Engineer: I have an 81-residue minibinder against a nitroreductase family deazaflavin-dependent oxidoreductase from Chloroflexota.

The target sequence: MWYNPIIALILRSPLHGMLSSGIMVVTYIGRKSGRTISVPVSYVRDDEDGNVLWTTSLRKRTWWRNLRGEALVTLRLRGKNRPARAEALEDEDEVADALYYYLTLTPSFAKHFDVALDEEGEPVEEDLVRAAQKRVVVRFNLQ

The starting design: MEERIKELKEKFEKLKKKYPNMKKFEEIIEKLLRRADRLYEKIQKSGGEEREKLEKSLKFTLNLIERFMKPHDKFMKEKAQ

Modelled complex:
């Protein structure tokens, strides 16, 4: 099986730059320590604004707390370092709406949030509310 | 519930004229409005616990439509203009 040659071709082509989701590394300065910290996160690109990236985190994780208010970060995104502004959404109602929107961009992530989809492909409402109690959403705006 | 659906449809038509370049949100709201109509139809044929579940789903759907139609334009696109 030669998966690497096909993957290498995709990564070298213009199609690589058009993928709507993936993994990036967020680099920020810790507010208490002053140290530079890097964290890998899954993301999805916004369909309406290509400068906007969405990611989520469990509320119990500490990294997103450094992004409360508005914070400047560096994103290692598709092999390039990109400056961005980050904003963490933590209000449960705001998070539920953002998670709904996130799932319209990448429905396959519903399982990761423990959100079932009904027969119409819509997130089950109780699951979405429950997910919003456990998670935050971080919005990045590329500079 | 029927009046609220009508009101949201009217608001949506006005919003489409005001923001014609918001195709993703237009698609989401259209889908949710069709879902609201289907839920309303099912509610008319239901009773008991099933009806209560359907009514909760319709209320959630209408609330979601309304929140997506609020001035999300400032939050979602303020830096694009």
């Amino acid at each position: 099986m030669w998966y690497n040659p096909i993957i290498a071709l995709i990564l070298r082509s213009p199609l690589h730059g058009m993928l709507s989701s993936g993994i990036m590394v967020v680099t920020y300065i810790g507010r208490k320590s002053g140290r530079t910290i890097s964290v890998p996160v899954s993301y999805v690109r916004d369909d309406e604004d290509g400068n906007v990236l969405w990611t989520t985190s469990l509320r119990k994780r500490t990294w997103w707390r450094n992004l409360r208010g508005e914070a400047l970060v560096t994103l290692r995104l598709r092999g390039k370092n990109r400056p961005a502004r980050a904003e963490a959404l933590e209000d449960e109602d705001e998070v539920a709406d953002a998670l709904y929107y996130y799932l319209t961009l990448t429905p396959s992530f519903a399982k990761h949030f423990d959100v079932a989809l009904d027969e119409e492909g819509e997130p089950v409402e109780e699951d979405l509310v429950r997910a919003a109690q456990k998670r935050v959403v971080v919005r990045f705006n590329l500079q | 519930m029927e009046e609220r659906i009508k009101e949201l449809k009217e608001k949506f038509e006005k919003l489409k004229k005001k923001y014609p370049n918001m195709k993703k949100f237009e698609e989401i709201i259209e889908k949710l409005l069709r879902r609201a109509d289907r839920l309303y139809e099912k509610i008319q044929k239901s009773g008991g616990e099933e009806r209560e579940k359907l009514e909760k789903s319709l209320k959630f759907t209408l609330n979601l439509i309304e929140r997506f139609m609020k001035p999300h334009d400032k939050f979602m696109k303020e830096k694009a203009q």

How does it sit?

Analyst: All structures and binding verdicts here come from computation, with no measurements behind them. The binder lays its second and third helices against an acidic face of the target. Binder I28, L32, L64 and F68 gather around target Y100 and Y101, while binder F60 rests on target E125 and L128. Around them, binder K24, K31, R35, R38, K42 and R67 form salt bridges with target carboxylates.

Engineer: The first candidate combines K24R and L64M. K24, in helix 2, pairs with target D47 and hydrogen-bonds to E48 and the T104 backbone. L64, in helix 3, lies against target D97 and Y100. Should I expect these substitutions to leave binding intact, or change it?

Analyst: Change it for the better, by prediction, so this becomes the parent. R24 keeps those polar links, adds a hydrogen bond to the T104 side chain, and lies along target Y101 and L105. M64 has the same partners as the leucine. Arginine's reach and extra hydrogen-bond donors may help, but the substitutions arrive together, so neither can take the credit.

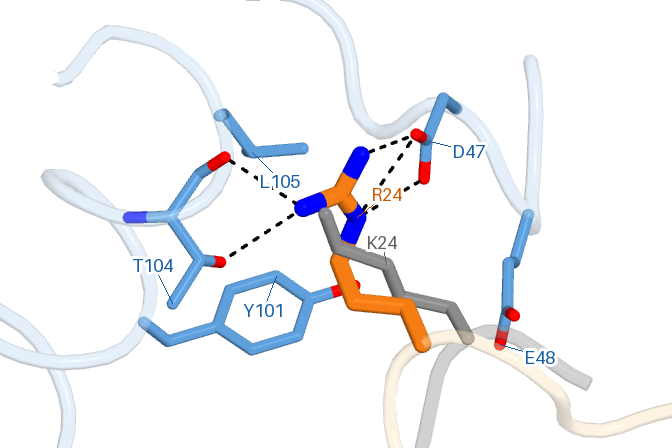
K24R beside target D47, E48, Y101, T104 and L105, with the old side chain gray, the new one orange and target residues blue. In every panel, a dashed line is a polar contact in that particular model; some don't hold up in repeat predictions, and the text doesn't count them.

Engineer: In the parent, F60 in helix 3 rests on target E125 and V129. Would F60N help or hurt the interaction?

Analyst: Hurt, and badly, in the prediction. Asparagine hydrogen-bonds to E125 and still leans on it, but loses V129. A small polar group probably cannot replace the nonpolar surface that the ring covers.

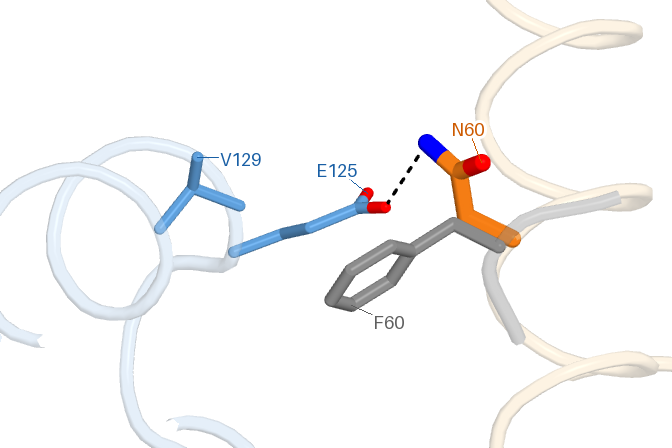
F60N with target E125 and V129.

Engineer: Next come F25S and S57R together. F25, in helix 2, only grazes target E48, and S57, in helix 3, hydrogen-bonds to target E125. Does the pair reduce the binder's affinity?

Analyst: Yes, predicted affinity falls sharply. S25 hydrogen-bonds to E48 and R57 forms a salt bridge with E125, yet binder I28 loses target Y100 and binder F68 loses target D97. Disturbed central packing may outweigh the new polar links, though I can't say which substitution is responsible.

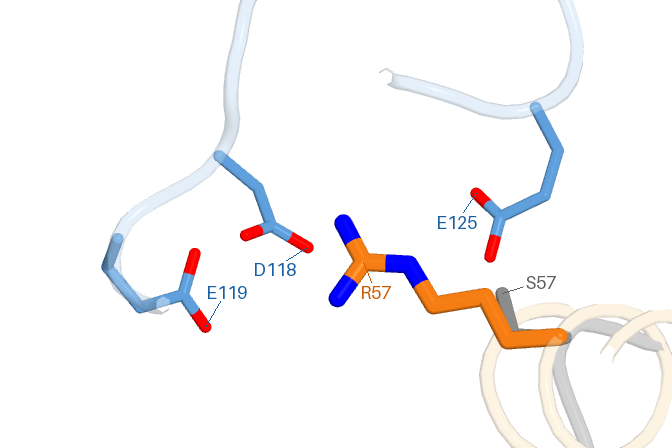
S57R with target D118, E119 and E125, the parent laid onto the candidate's pose.

Engineer: M22 sits in a binder loop and just brushes target E48. Does M22K render the binder less effective?

Analyst: No, it is predicted to be more effective, and M22K joins the parent. The lysine also just brushes E48, so contacts don't explain the gain. A positive charge near an acidic loop could be favorable even at a distance.

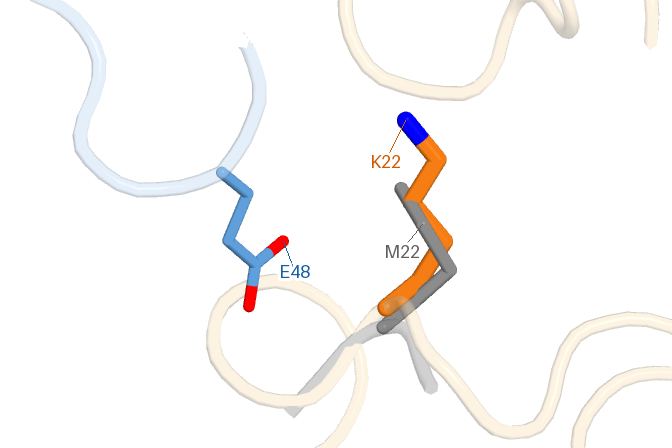
M22K with target E48.

Engineer: R35, in helix 2, forms a salt bridge with target E125. Can I order R35K without worrying about losing binding?

Analyst: Predicted binding holds steady. Lysine makes the same bridge, which suggests that the positive charge matters more here than arginine's shape. With nothing gained, the parent keeps R35.

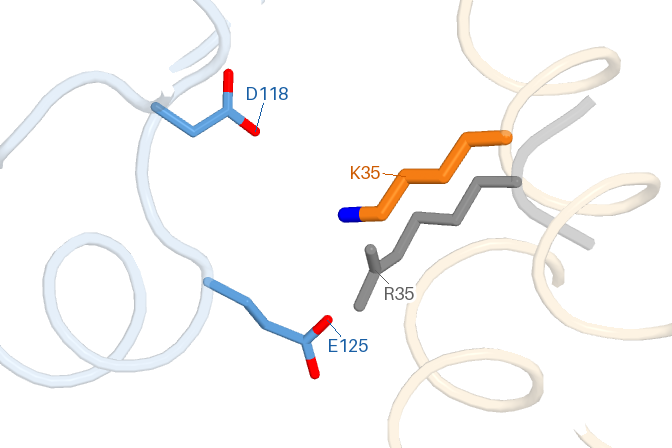
R35K with target D118 and E125.

Engineer: R67, in helix 3, lies against target D93 and D97 and pairs with their charges. Should I expect R67Y to leave binding intact, or change it?

Analyst: Expect a large change for the worse in modelled binding. Tyrosine touches target E94 and D97, but the salt bridges are gone, and binder L32 loses target Y100. A neutral ring is probably a poor substitute for a cation among these carboxylates.

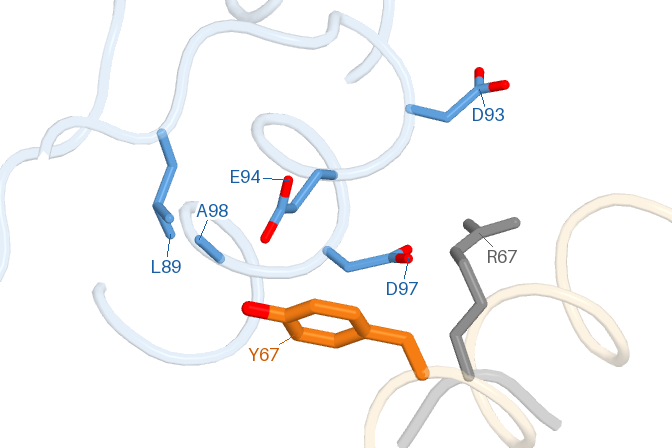
R67Y with target L89, D93, E94, D97 and A98.

Engineer: Back to F25, with its glancing touch on target E48. Would F25L help or hurt?

Analyst: Help, according to the prediction, and it is carried into the parent. Leucine makes no lasting contact with the target. Elsewhere, binder K53 gains a salt bridge with target E126, and binder K77 comes near the like-charged target R139. These shifts offer no clear explanation. Perhaps the smaller side chain lets the helices settle better.

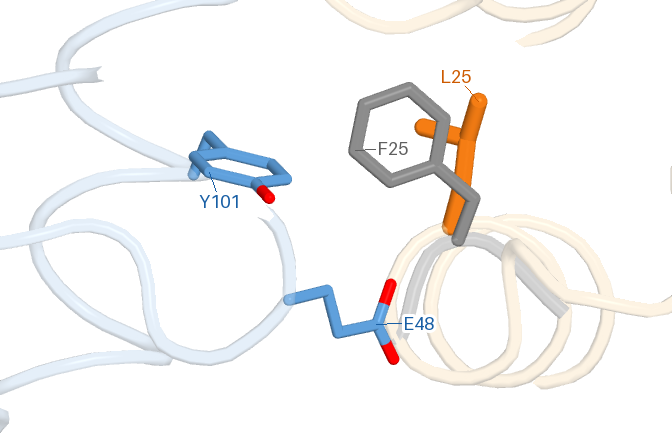
F25L with target E48 and Y101.

Engineer: R24 pairs with target D47, hydrogen-bonds to E48 and T104, and lies along Y101 and L105. Does R24Q reduce affinity?

Analyst: Yes, the computed drop is large. Glutamine preserves much of the packing and some hydrogen bonding, but gives up the D47 salt bridge and the bond to the T104 backbone. The site seems to want a long, charged side chain that ties the acidic loop to the neighboring target helix.

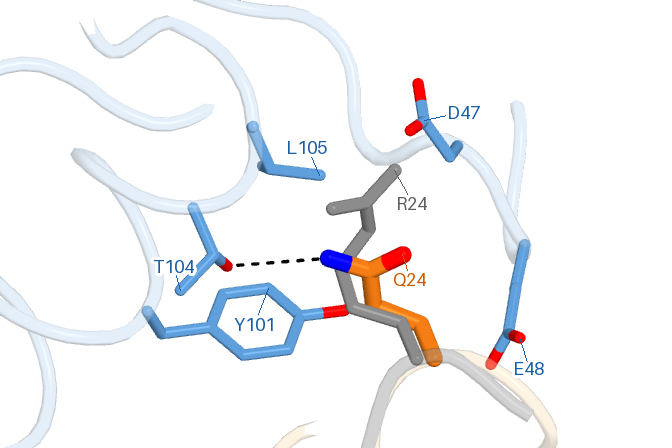
R24Q with target D47, E48, Y101, T104 and L105.

Engineer: Now F68K with K74H. F68, in helix 3, sits against target D97 and Y100. K74, in the loop after it, rests on target E87 and L89. Do they render the binder less effective?

Analyst: Yes, far less effective in the model. K68 hydrogen-bonds to the D97 backbone but loses Y100. H74 trades its old partners for target W54 and a backbone hydrogen bond with R139. Putting a charge in place of a ring beside Y100 is a plausible cost, but the effects of the substitutions can't be separated.

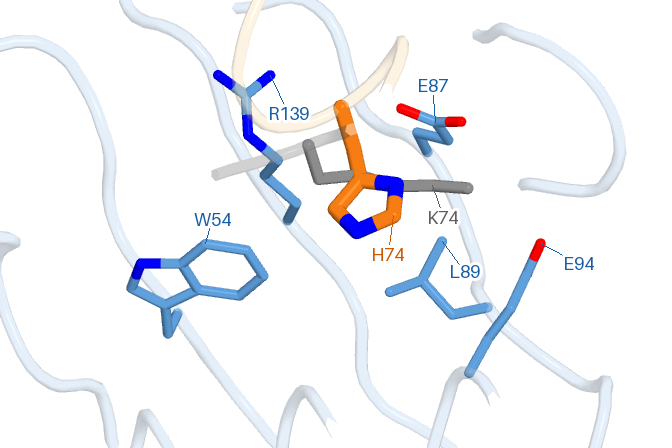
K74H with target W54, E87, L89, E94 and R139.

Engineer: S57 has its hydrogen bond to target E125. Can I order S57H without worrying about losing binding?

Analyst: Yes, predicted binding stays about level. Histidine keeps the hydrogen bond and adds some packing against E125, while binder K53 loses its bridge to target E126. The position apparently accepts either polar side chain, and the parent retains serine.

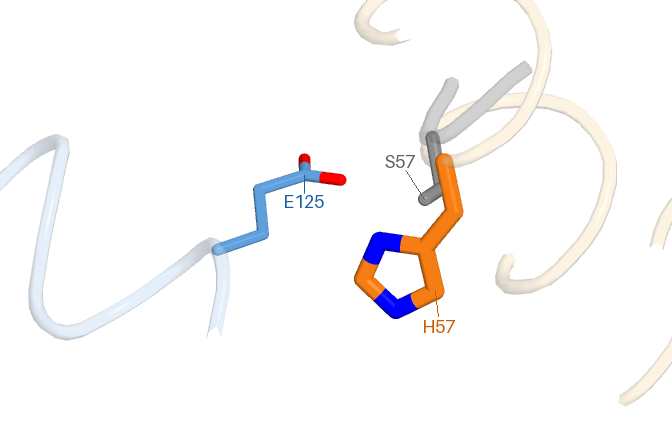
S57H with target E125.

Engineer: Returning to R35 and its salt bridge with target E125, should I expect R35E to leave binding intact, or change it?

Analyst: Change it, much for the worse by prediction. Glutamate finds no stable partner, and the binder adopts a different pose. Repulsion from this acidic patch is the likely cause. Since lysine is tolerated, position 35 appears to need a positive charge.

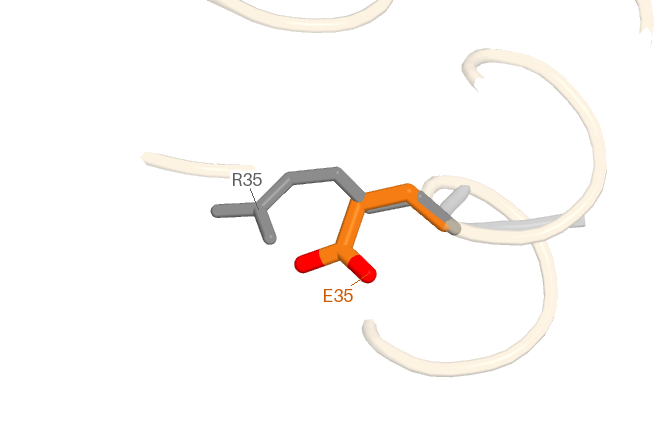
R35E, the parent laid onto the candidate's pose, with no target residue close enough to draw.

Engineer: R67 still pairs with target D93 and D97. Would R67E help or hurt?

Analyst: It is predicted to hurt a great deal. Glutamate still touches D97, but now sets one negative charge against another, and the salt bridges disappear. Tyrosine and glutamate both fare poorly, so the shared cause is probably the missing cation, with repulsion an added burden here.

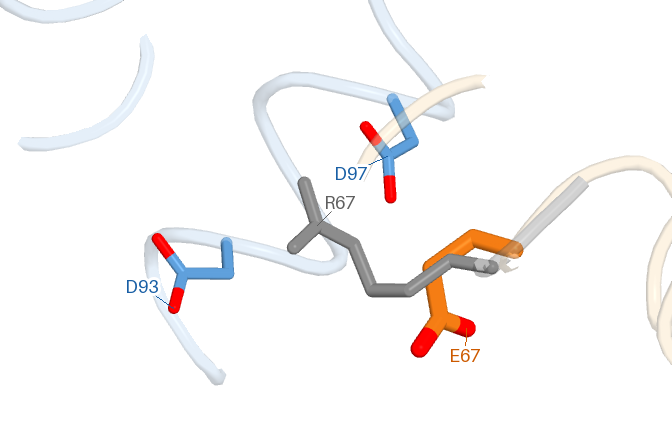
R67E with target D93 and D97.

Engineer: Take F60 again, on target E125 and V129. Does F60P reduce affinity?

Analyst: Yes, steeply, in the prediction. Proline hardly reaches E125 and misses V129, and binder S57 loses its hydrogen bond to E125. Proline can also distort a helix, though the asparagine result suggests that removing the aromatic ring is costly enough.

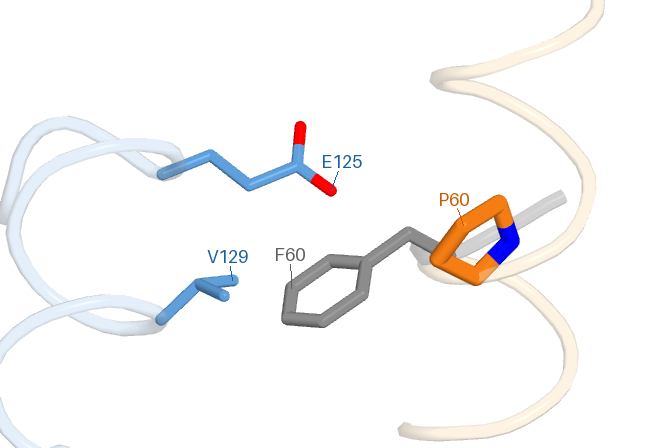
F60P with target E125 and V129.

Engineer: F75, in the loop after helix 3, nestles against target W54, D97, A98 and Y101 in the parent. Does F75L render the binder less effective?

Analyst: Yes, less effective by prediction, though the loss is milder than those at position 60. Leucine holds on to W54, A98 and Y101 but no longer reaches D97. It supplies nonpolar surface, but probably fills this partly aromatic site less completely than phenylalanine.

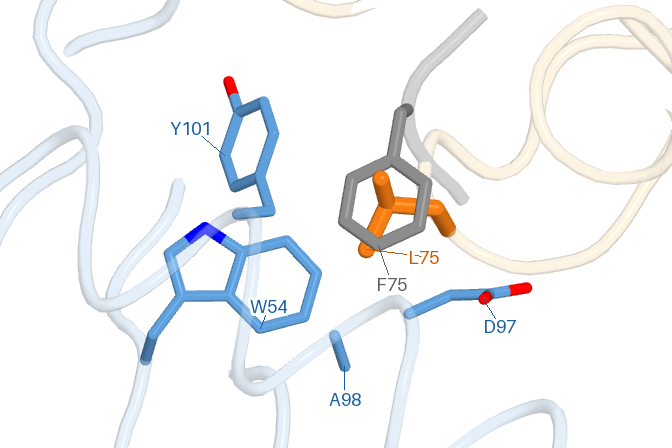
F75L with target W54, D97, A98 and Y101.

Engineer: R38, in helix 2, forms a salt bridge with target E120. Can I order R38N without worrying about losing binding?

Analyst: Yes, binding is expected to stay about the same, even though asparagine makes no persistent contact. The bridge from binder K53 to target E126 goes too. Such links may be exposed enough that water competes for the charges, leaving little net benefit. The parent keeps R38.

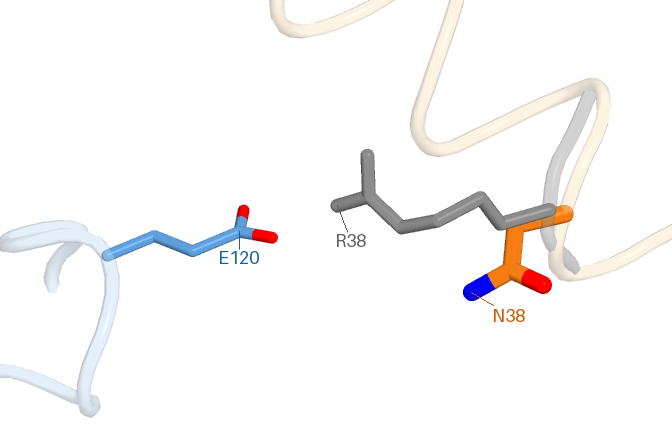
R38N with target E120.

Engineer: What about F60D, again replacing the ring that covers target E125 and V129? Should I expect binding to stay intact, or change?

Analyst: The prediction is a large change for the worse. Aspartate loses V129 and puts a negative charge beside E125. Binder S57 also lets go of E125, and binder L32 of target Y100. Repulsion probably compounds the lost packing.

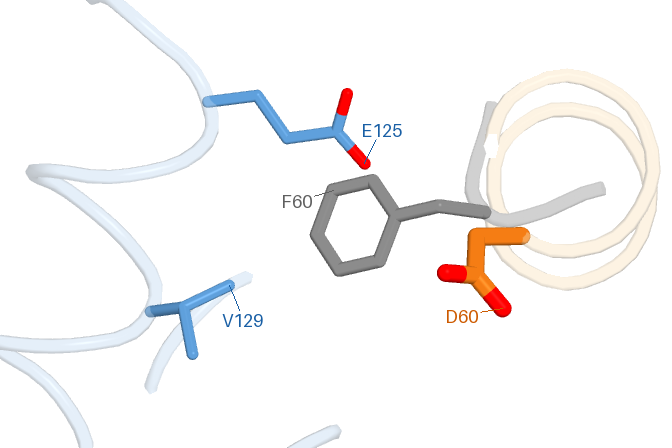
F60D with target E125 and V129.

Engineer: And would F60S, at that same contact with target E125 and V129, help or hurt?

Analyst: Hurt, with another large predicted loss. Serine hydrogen-bonds to E125 but leaves V129 untouched, and binder L32 again loses target Y100. Asparagine, proline, aspartate and serine differ in chemistry, yet all give up V129, which points to a need for nonpolar bulk.

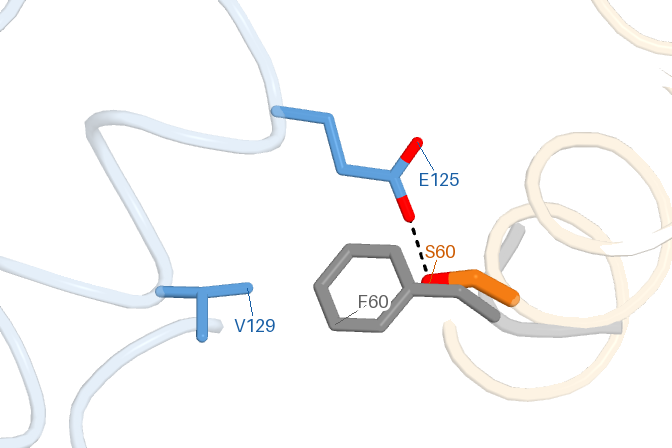
F60S with target E125 and V129.

Engineer: Which design comes out best overall?

Analyst: The parent carrying M22K, K24R, F25L and L64M. Its predicted binding is far better than the starting design's, and the modelled interface is a confident one.

Its sequence: MEERIKELKEKFEKLKKKYPNKKRLEEIIEKLLRRADRLYEKIQKSGGEEREKLEKSLKFTLNMIERFMKPHDKFMKEKAQ

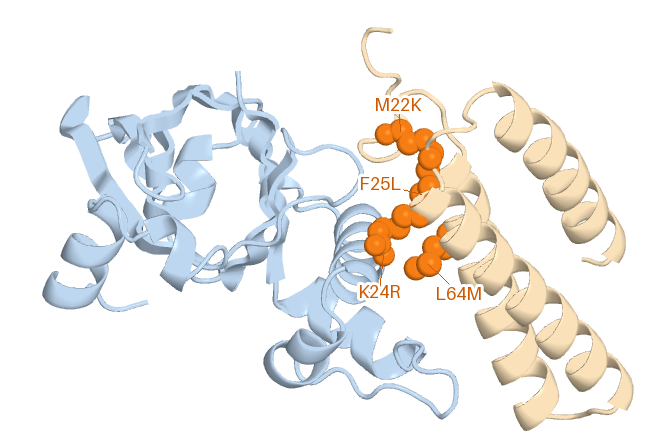
The final complex, with the target pale blue, the binder pale orange and side chains that differ from the start as orange spheres.

Engineer: So what does this target want from a binder?

Analyst: The predictions favor nonpolar packing ringed by well-placed positive charges. On the binder, they favor phenylalanine at 60 against target E125 and V129, and at 75 against W54, A98 and Y101. Binder I28, L32, M64 and F68 cover target Y100, although none is tested alone. Among the charges, they favor arginine at 24 for target D47 and T104, arginine at 67 for D93 and D97, and arginine or lysine at 35 for E125.

Lysine at binder position 22 and leucine at 25 improve predicted binding with little direct contact, while 38 tolerates asparagine and 57 histidine. The predictions argue against acidic residues at 35, 60 or 67, against removing the charge at 24 or 67, and against shrinking the rings at 60 or 75, even when the replacement offers a new hydrogen bond.